Mutating a nanobody against a PilT domain protein

The starting design is a 115-residue nanobody that sits against helices and neighbouring loops of its target, a PilT domain-containing protein from Desulfonatronospira.

Target: MKDKTFLDTNIFVYAIDSSGREKAKSQKARKVINEYVANMNGVISTQVMQEFFVVATCKITKKLSVDQALEYMRCISVLEIVYPDENMVFAAARKVKKYQMSFWDAMIIQSAQVSGCYFLLSEDLQHGSEVGGVKIINPFA

Starting design: EVQLVESGGGLVQAGESLRLSCAASGSTSNIYNWGWYRQPPGKQREGVAAIFSDGKILYAESVKGRFAISKANAKNTVYLQMNSLRPEDTAVYYCKVNHRDQIYWGQGTQVTVSS

In silico complex, binder last:
Amino acid sequence: MKDKTFLDTNIFVYAIDSSGREKAKSQKARKVINEYVANMNGVISTQVMQEFFVVATCKITKKLSVDQALEYMRCISVLEIVYPDENMVFAAARKVKKYQMSFWDAMIIQSAQVSGCYFLLSEDLQHGSEVGGVKIINPFA
Amino acid sequence: EVQLVESGGGLVQAGESLRLSCAASGSTSNIYNWGWYRQPPGKQREGVAAIFSDGKILYAESVKGRFAISKANAKNTVYLQMNSLRPEDTAVYYCKVNHRDQIYWGQGTQVTVSS
Repeated sequence: MKDKTFLDTNIFVYAIDSSGREKAKSQKARKVINEYVANMNGVISTQVMQEFFVVATCKITKKLSVDQALEYMRCISVLEIVYPDENMVFAAARKVKKYQMSFWDAMIIQSAQVSGCYFLLSEDLQHGSEVGGVKIINPFA
Repeated sequence: EVQLVESGGGLVQAGESLRLSCAASGSTSNIYNWGWYRQPPGKQREGVAAIFSDGKILYAESVKGRFAISKANAKNTVYLQMNSLRPEDTAVYYCKVNHRDQIYWGQGTQVTVSS
């Protein structure tokens, strides 16, 4: 798979969730992440890293320790990382008005756009929709 | 603090080879991974290859079979052997290191592949 693909936070959260509640999604998420890491064609942002850390250490049922979260982030940090800047914030705000979406979702989509991704993998965004040339895919659908 | 120096770039013809080096200096214990990234003219930076402290190696699909990453632990140096170069490999190549959860980037070395 040659097309650059942005990976949203929920994919990583499923991958590390060991509670057993969503076993099929967890297995699928790990497979998907491993493919994009192995081929170095995945993209994330510092927002994804920030959201992952908070959810993994504070929100899920079987929480990671800080050291476990750090170890996971070291592994995925070989992916391309987008660093949002002021221009990206203004562009995301304009998307909120145009597409009636949350600001944080608009920031994720904006990050996928500026990094040149054709696809954005996410469970929380509308599968099959396209925003600014980025096609949204729910890998669990 | 770690400083990274890339070298080995240059102008070559398609089909030729280059070897890039990234040498780390300073306090270099506990490097978790090394990576090579490139930024083609007018495009976003993209991943090329990575090597982890345990020896695990990753390659971008576009370079598999042509490029080889390796490291010399005693010299704190990582190499990128680039064979069968193509004009689309033209880019500034950057070394990235995660040292004790601090990210360091080199200044980049230009590779130009003419047809």

Numbering is sequential along each chain, not by an antibody scheme. The binder's CDR loops gather around target Arg74: Tyr32 rests against it, Asn33 hydrogen-bonds to its backbone, and Asp101 makes a salt bridge. Binder Tyr37, Ala50, Phe52 and Leu58 cover a hydrophobic patch of target Val37, Met40 and Val78, while binder Gln44, Lys64 and Lys96 add hydrogen bonds. All structures and outcomes here are computed predictions of the interface, not measurements.

Design 1. Q: The binder gets aspartate in place of Tyr32 and tryptophan in place of Asp101, both contacts of target Arg74. How is it predicted to fare against the starting design? A: Far worse, with no reliable pose. Disturbing Arg74's partners is a likely cause, though the mutations cannot be separated.

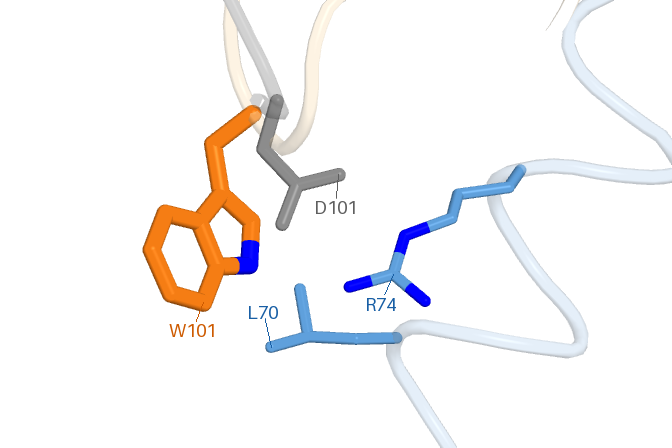
Tryptophan in place of binder Asp101, overlaid on the earlier pose, with the old side chain gray, the new one orange, and target Leu70 and Arg74 blue. Here and below, any dashes link polar atoms that lie close in one sampled model; a bond that most other predictions lack is treated as absent in the text.

Design 2. Q: Lysine goes in place of binder Asp101, the salt-bridge partner of target Arg74. Is this a stronger or weaker predicted binder? A: A much weaker one, whose placement is uncertain. The ion pair is no longer possible, and lysine may also repel the arginine.

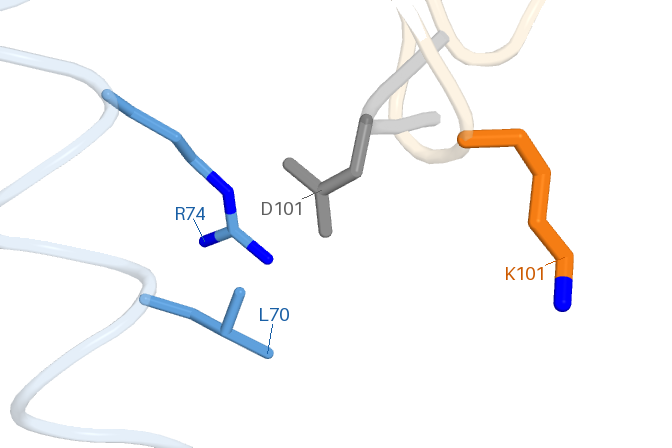
Lysine in place of binder Asp101, overlaid on the earlier pose near target Leu70 and Arg74.

Design 3. Q: With neutral glutamine in place of that same Asp101, would the nanobody be expected to bind better or worse? A: Far worse, and no dependable pose emerges. Avoiding a positive charge is evidently not enough, which suggests that aspartate's negative charge or short reach matters.

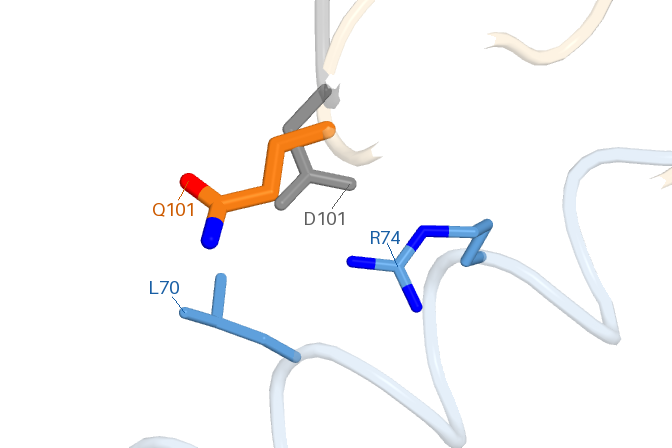
Glutamine in place of binder Asp101, near target Leu70 and Arg74.

Design 4. Q: The binder takes phenylalanine in place of Leu58, which touches target Val37 and Met40, and alanine in place of Asp101, which pairs with target Arg74. How does it fare in the prediction? A: Much worse, without a settled pose. Alanine cannot form the salt bridge, although either mutation could contribute.

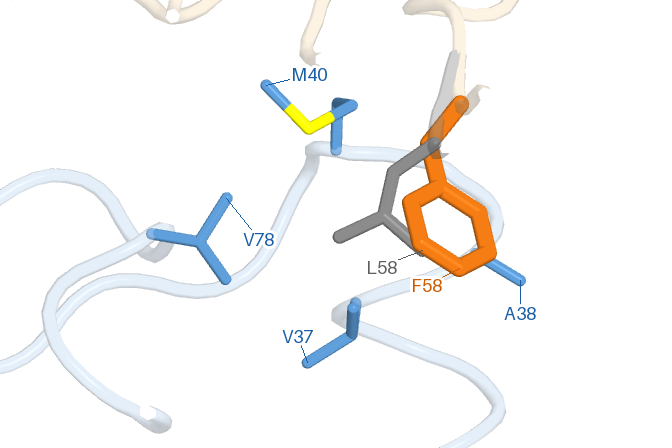
Phenylalanine in place of binder Leu58, with target Val37, Ala38, Met40 and Val78.

Design 5. Q: Binder Tyr32 leans on target Arg74, and Asn33 bonds to its backbone. Do lysine in place of Tyr32 and glutamine in place of Asn33 strengthen or weaken predicted binding? A: They weaken it greatly, leaving the pose unresolved. Lysine may be unwelcome beside arginine, and the longer glutamine may misplace the hydrogen bond.

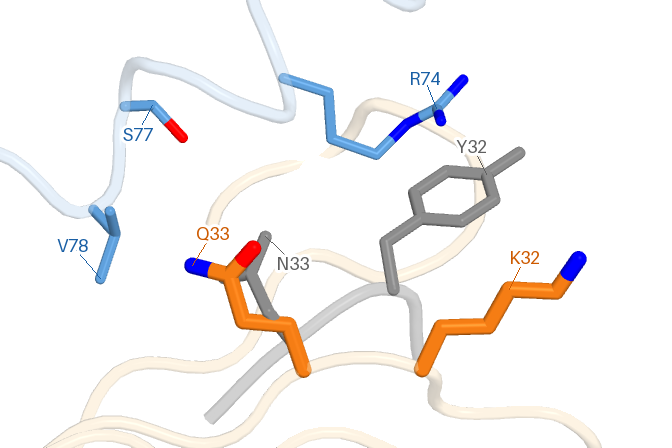
Lysine and glutamine in place of binder Tyr32 and Asn33, with target Arg74, Ser77 and Val78.

Design 6. Q: The only mutation is phenylalanine in place of binder Leu58, which lies against target Val37 and Met40. Is modelled binding better or worse? A: Worse. The ring keeps those contacts and reaches target Ala38, but perhaps fits the patch less comfortably than leucine. The larger drop in design 4 points to an added cost from replacing Asp101.

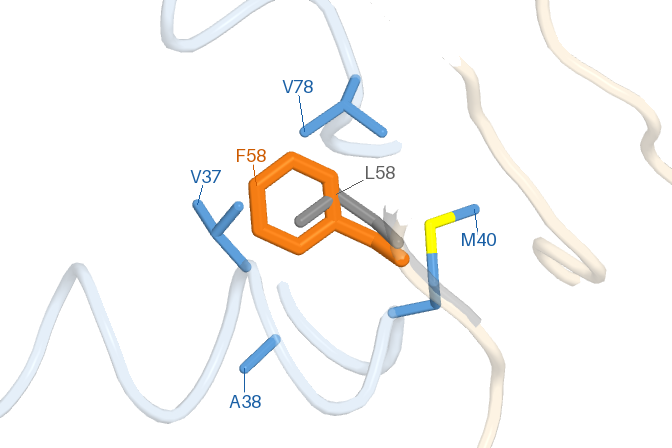
Phenylalanine in place of binder Leu58, beside target Val37, Ala38, Met40 and Val78.

Design 7. Q: Arginine goes in place of binder Asn33, which bonds to target Arg74's backbone, and serine in place of binder Asn98, which grazes target Arg74 and Ser77. How is this expected to fare? A: Far worse, with no trustworthy placement. Extra positive charge near Arg74 is a plausible cause, but the serine's share is unknown.

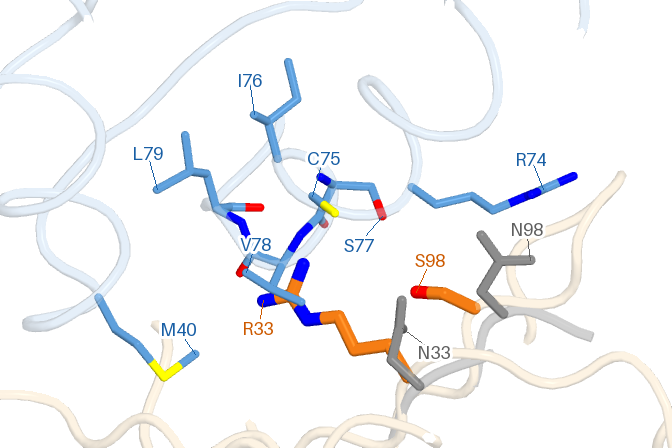
Arginine and serine in place of binder Asn33 and Asn98, overlaid on the earlier pose with target Met40 and Arg74 through Leu79.

Design 8. Q: The binder gets phenylalanine in place of Asn33, which bonds to target Arg74's backbone, and tyrosine in place of Phe52, which rests on target Val78. Is it a stronger or weaker predicted binder than the starting design? A: A much stronger one, and it becomes the working design. Both new rings lie against Val78. Binder Tyr32 and Asn98 gain hydrogen bonds to the backbones of target Arg74 and Ser77, and binder Arg100 forms a salt bridge with target Glu71. Meanwhile, binder Ala50, Lys64 and Asp101 lose, respectively, their packing on target Val78, hydrogen bond to Asn39 and salt bridge with Arg74. Better burial of Val78 may outweigh these losses, though neither mutation can be credited alone.

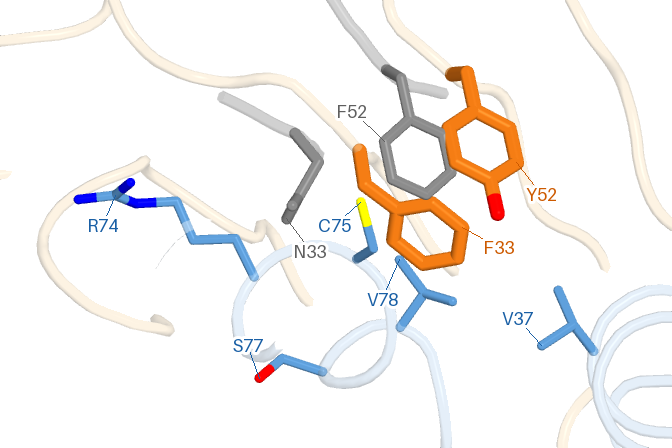
Phenylalanine and tyrosine in place of binder Asn33 and Phe52, with target Val37, Arg74, Cys75, Ser77 and Val78.

Design 9. Q: Binder His99 has no consistent contact with the target. With valine in its place, would predicted binding be better or worse than the working design's? A: Worse. Valine has no lasting contact either, but the bonds just gained by binder Tyr32, Asn98 and Arg100 disappear. Binder Phe33 now touches target Ser77, and binder Arg45 packs and pairs with target Glu80. The effect is probably indirect, through the shape of CDR3.

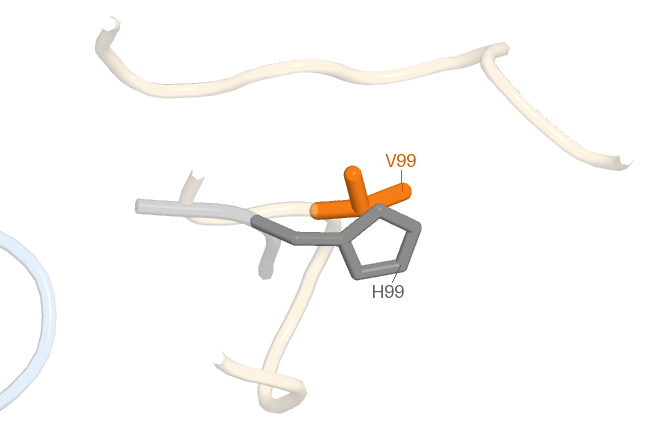
Valine in place of binder His99, with no target residue near enough to draw.

Design 10. Q: Proline goes in place of binder Tyr59, which only brushes target Ala38, Asn39 and Met40. How does the prediction compare with the working design's? A: It is far worse. Only a faint touch on Ala38 remains. Losing such light contacts hardly explains the drop; proline, rigid and lacking a backbone NH, may distort the strand carrying binder Leu58.

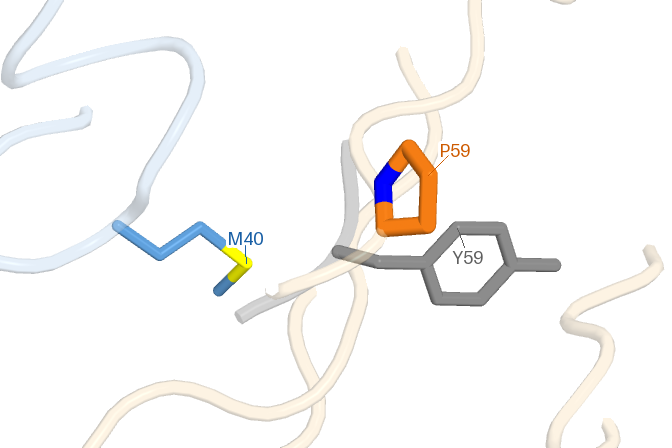
Proline in place of binder Tyr59, near target Met40.

Design 11. Q: Binder Asn98 hydrogen-bonds to the backbone of target Ser77. Does leucine in its place give a stronger or weaker predicted binder? A: A stronger one, so Leu98 joins Phe33 and Tyr52 in the working design. Leucine lies against target Arg74. Binder Tyr32 trades its bond to Arg74's backbone for one to target Glu71, and settles against Glu71 and Cys75. Binder Arg100 gives up its bonds to Glu71 and Arg74. The gain may come from covering the nonpolar stem of Arg74 and reseating Tyr32.

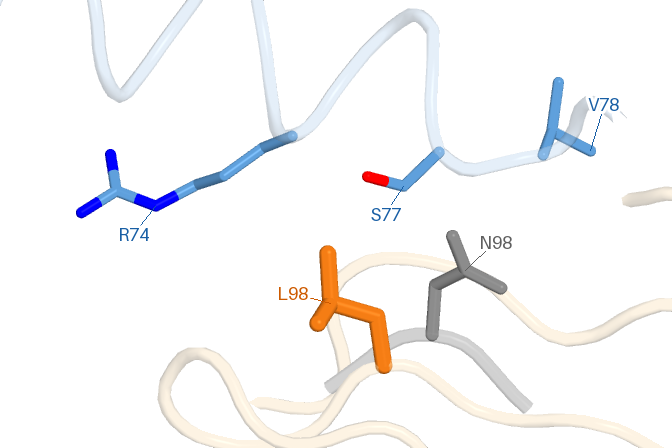
Leucine in place of binder Asn98, with target Arg74, Ser77 and Val78.

Design 12. Q: Binder Tyr52 now touches target Cys75 and Val78 and bonds to Cys75's backbone, while binder Leu98 covers target Arg74. Would leucine in place of Tyr52 and tryptophan in place of Leu98 make modelled binding better or worse? A: Far worse, with no convincing pose. Leucine lacks the ring and hydroxyl, and tryptophan may crowd Arg74; either could be responsible.

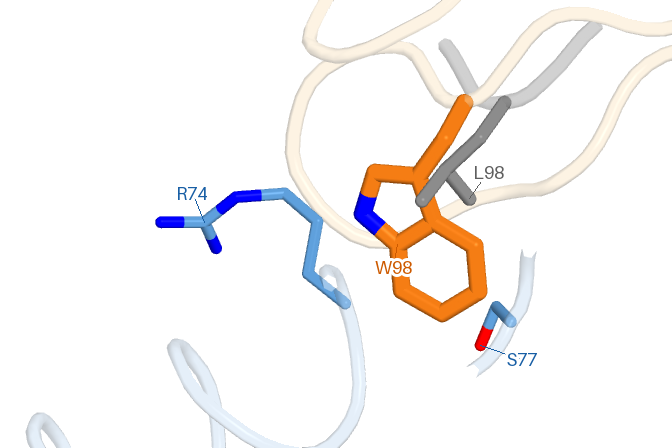
Tryptophan in place of binder Leu98, near target Arg74 and Ser77.

Design 13. Q: Tryptophans go in place of binder Phe33, which rests on target Ser77 and Val78, and binder Lys96, which bonds to the backbone of target Ser77 and Leu79. How is this predicted to fare? A: Much worse, and its position is uncertain. The bulky rings may not fit, and tryptophan probably cannot reproduce lysine's hydrogen bonds.

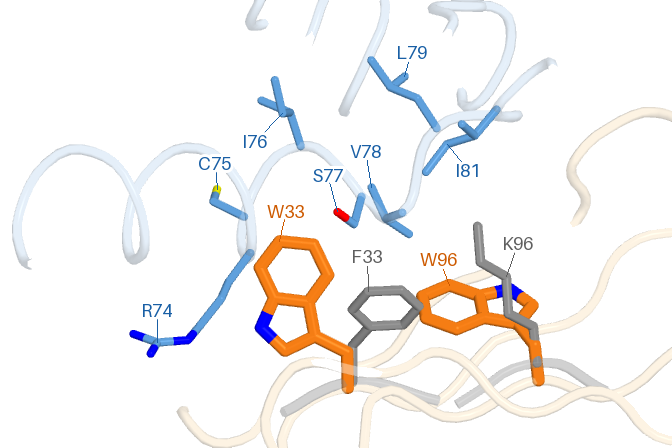
Tryptophans in place of binder Phe33 and Lys96, overlaid on the earlier pose with target Arg74 through Leu79 and Ile81.

Design 14. Q: Threonine alone goes in place of binder Phe33, over target Ser77 and Val78. Is expected binding stronger or weaker? A: Weaker. Threonine still meets Val78 but no longer packs against Ser77, and binder Lys96 loses its bond to target Leu79. The smaller side chain probably covers this surface less fully.

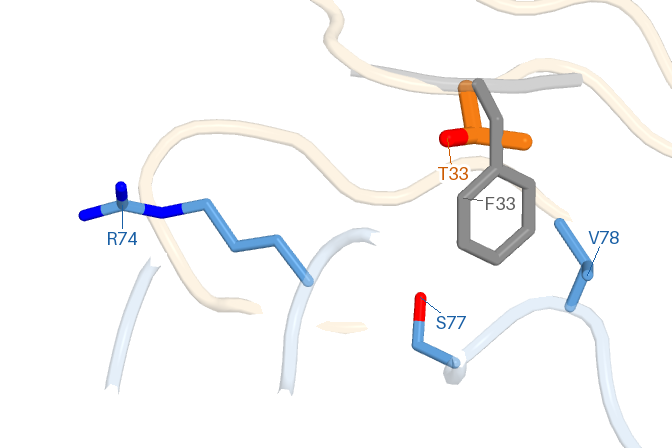
Threonine in place of binder Phe33, with target Arg74, Ser77 and Val78.

Design 15. Q: The binder takes valine in place of Tyr52, which contacts target Cys75 and Val78, and proline in place of Asp101, which again pairs with target Arg74 in the working design. Is predicted binding better or worse? A: Far worse, with no clear pose. Valine probably falls short of tyrosine's contacts, while proline removes the charge and may bend CDR3. Their effects cannot be told apart.

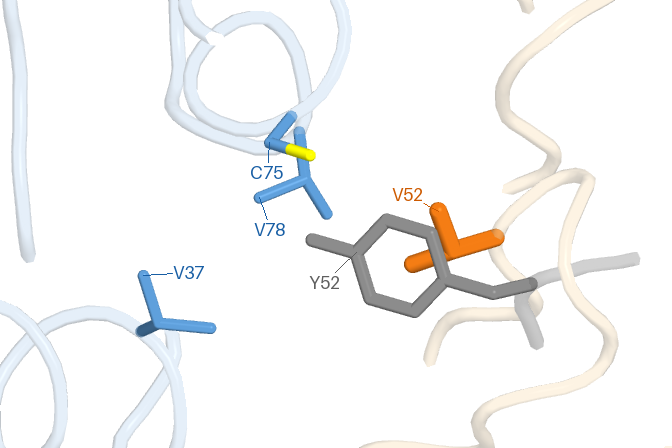
Valine in place of binder Tyr52, with target Val37, Cys75 and Val78.

The best overall is design 11, carrying Phe33, Tyr52 and Leu98. It is predicted to bind far better than the starting design, with a confidently modelled interface.

Final design: EVQLVESGGGLVQAGESLRLSCAASGSTSNIYFWGWYRQPPGKQREGVAAIYSDGKILYAESVKGRFAISKANAKNTVYLQMNSLRPEDTAVYYCKVLHRDQIYWGQGTQVTVSS

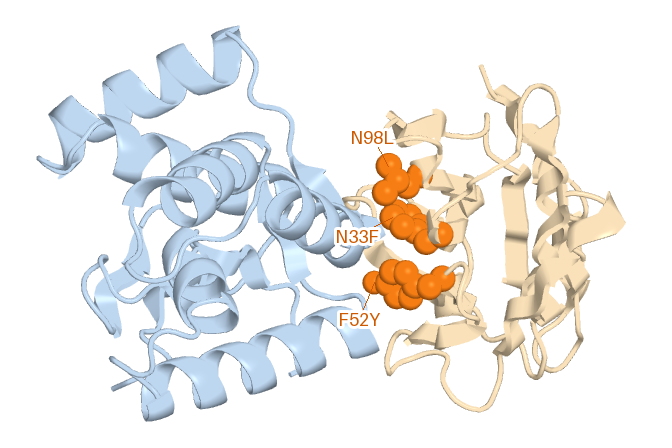
The final complex, with the target pale blue, the binder pale orange, and side chains that differ from the start as orange spheres.

The predictions favor a binder that surrounds target Arg74 with an acid and nonpolar cover: aspartate at binder position 101, leucine at 98, and tyrosine at 32, which also bonds to target Glu71. Over target Val78 they favor phenylalanine at 33 together with tyrosine at 52, which also bonds to the backbone of target Cys75. Leucine at 58 suits the target's Val37 and Met40 patch better than phenylalanine. Binder Lys96 and Tyr37 hold the target backbone from Ser77 to Leu79, though neither is tested alone.

The predictions disfavor replacing binder Asp101, shrinking Phe33 to threonine, and putting proline at 59 or valine at 99, even though those last positions make little direct contact. Added positive charge at 32 or 33 and tryptophan at 33, 96 or 98 also look unfavorable, but that evidence comes only from paired mutations.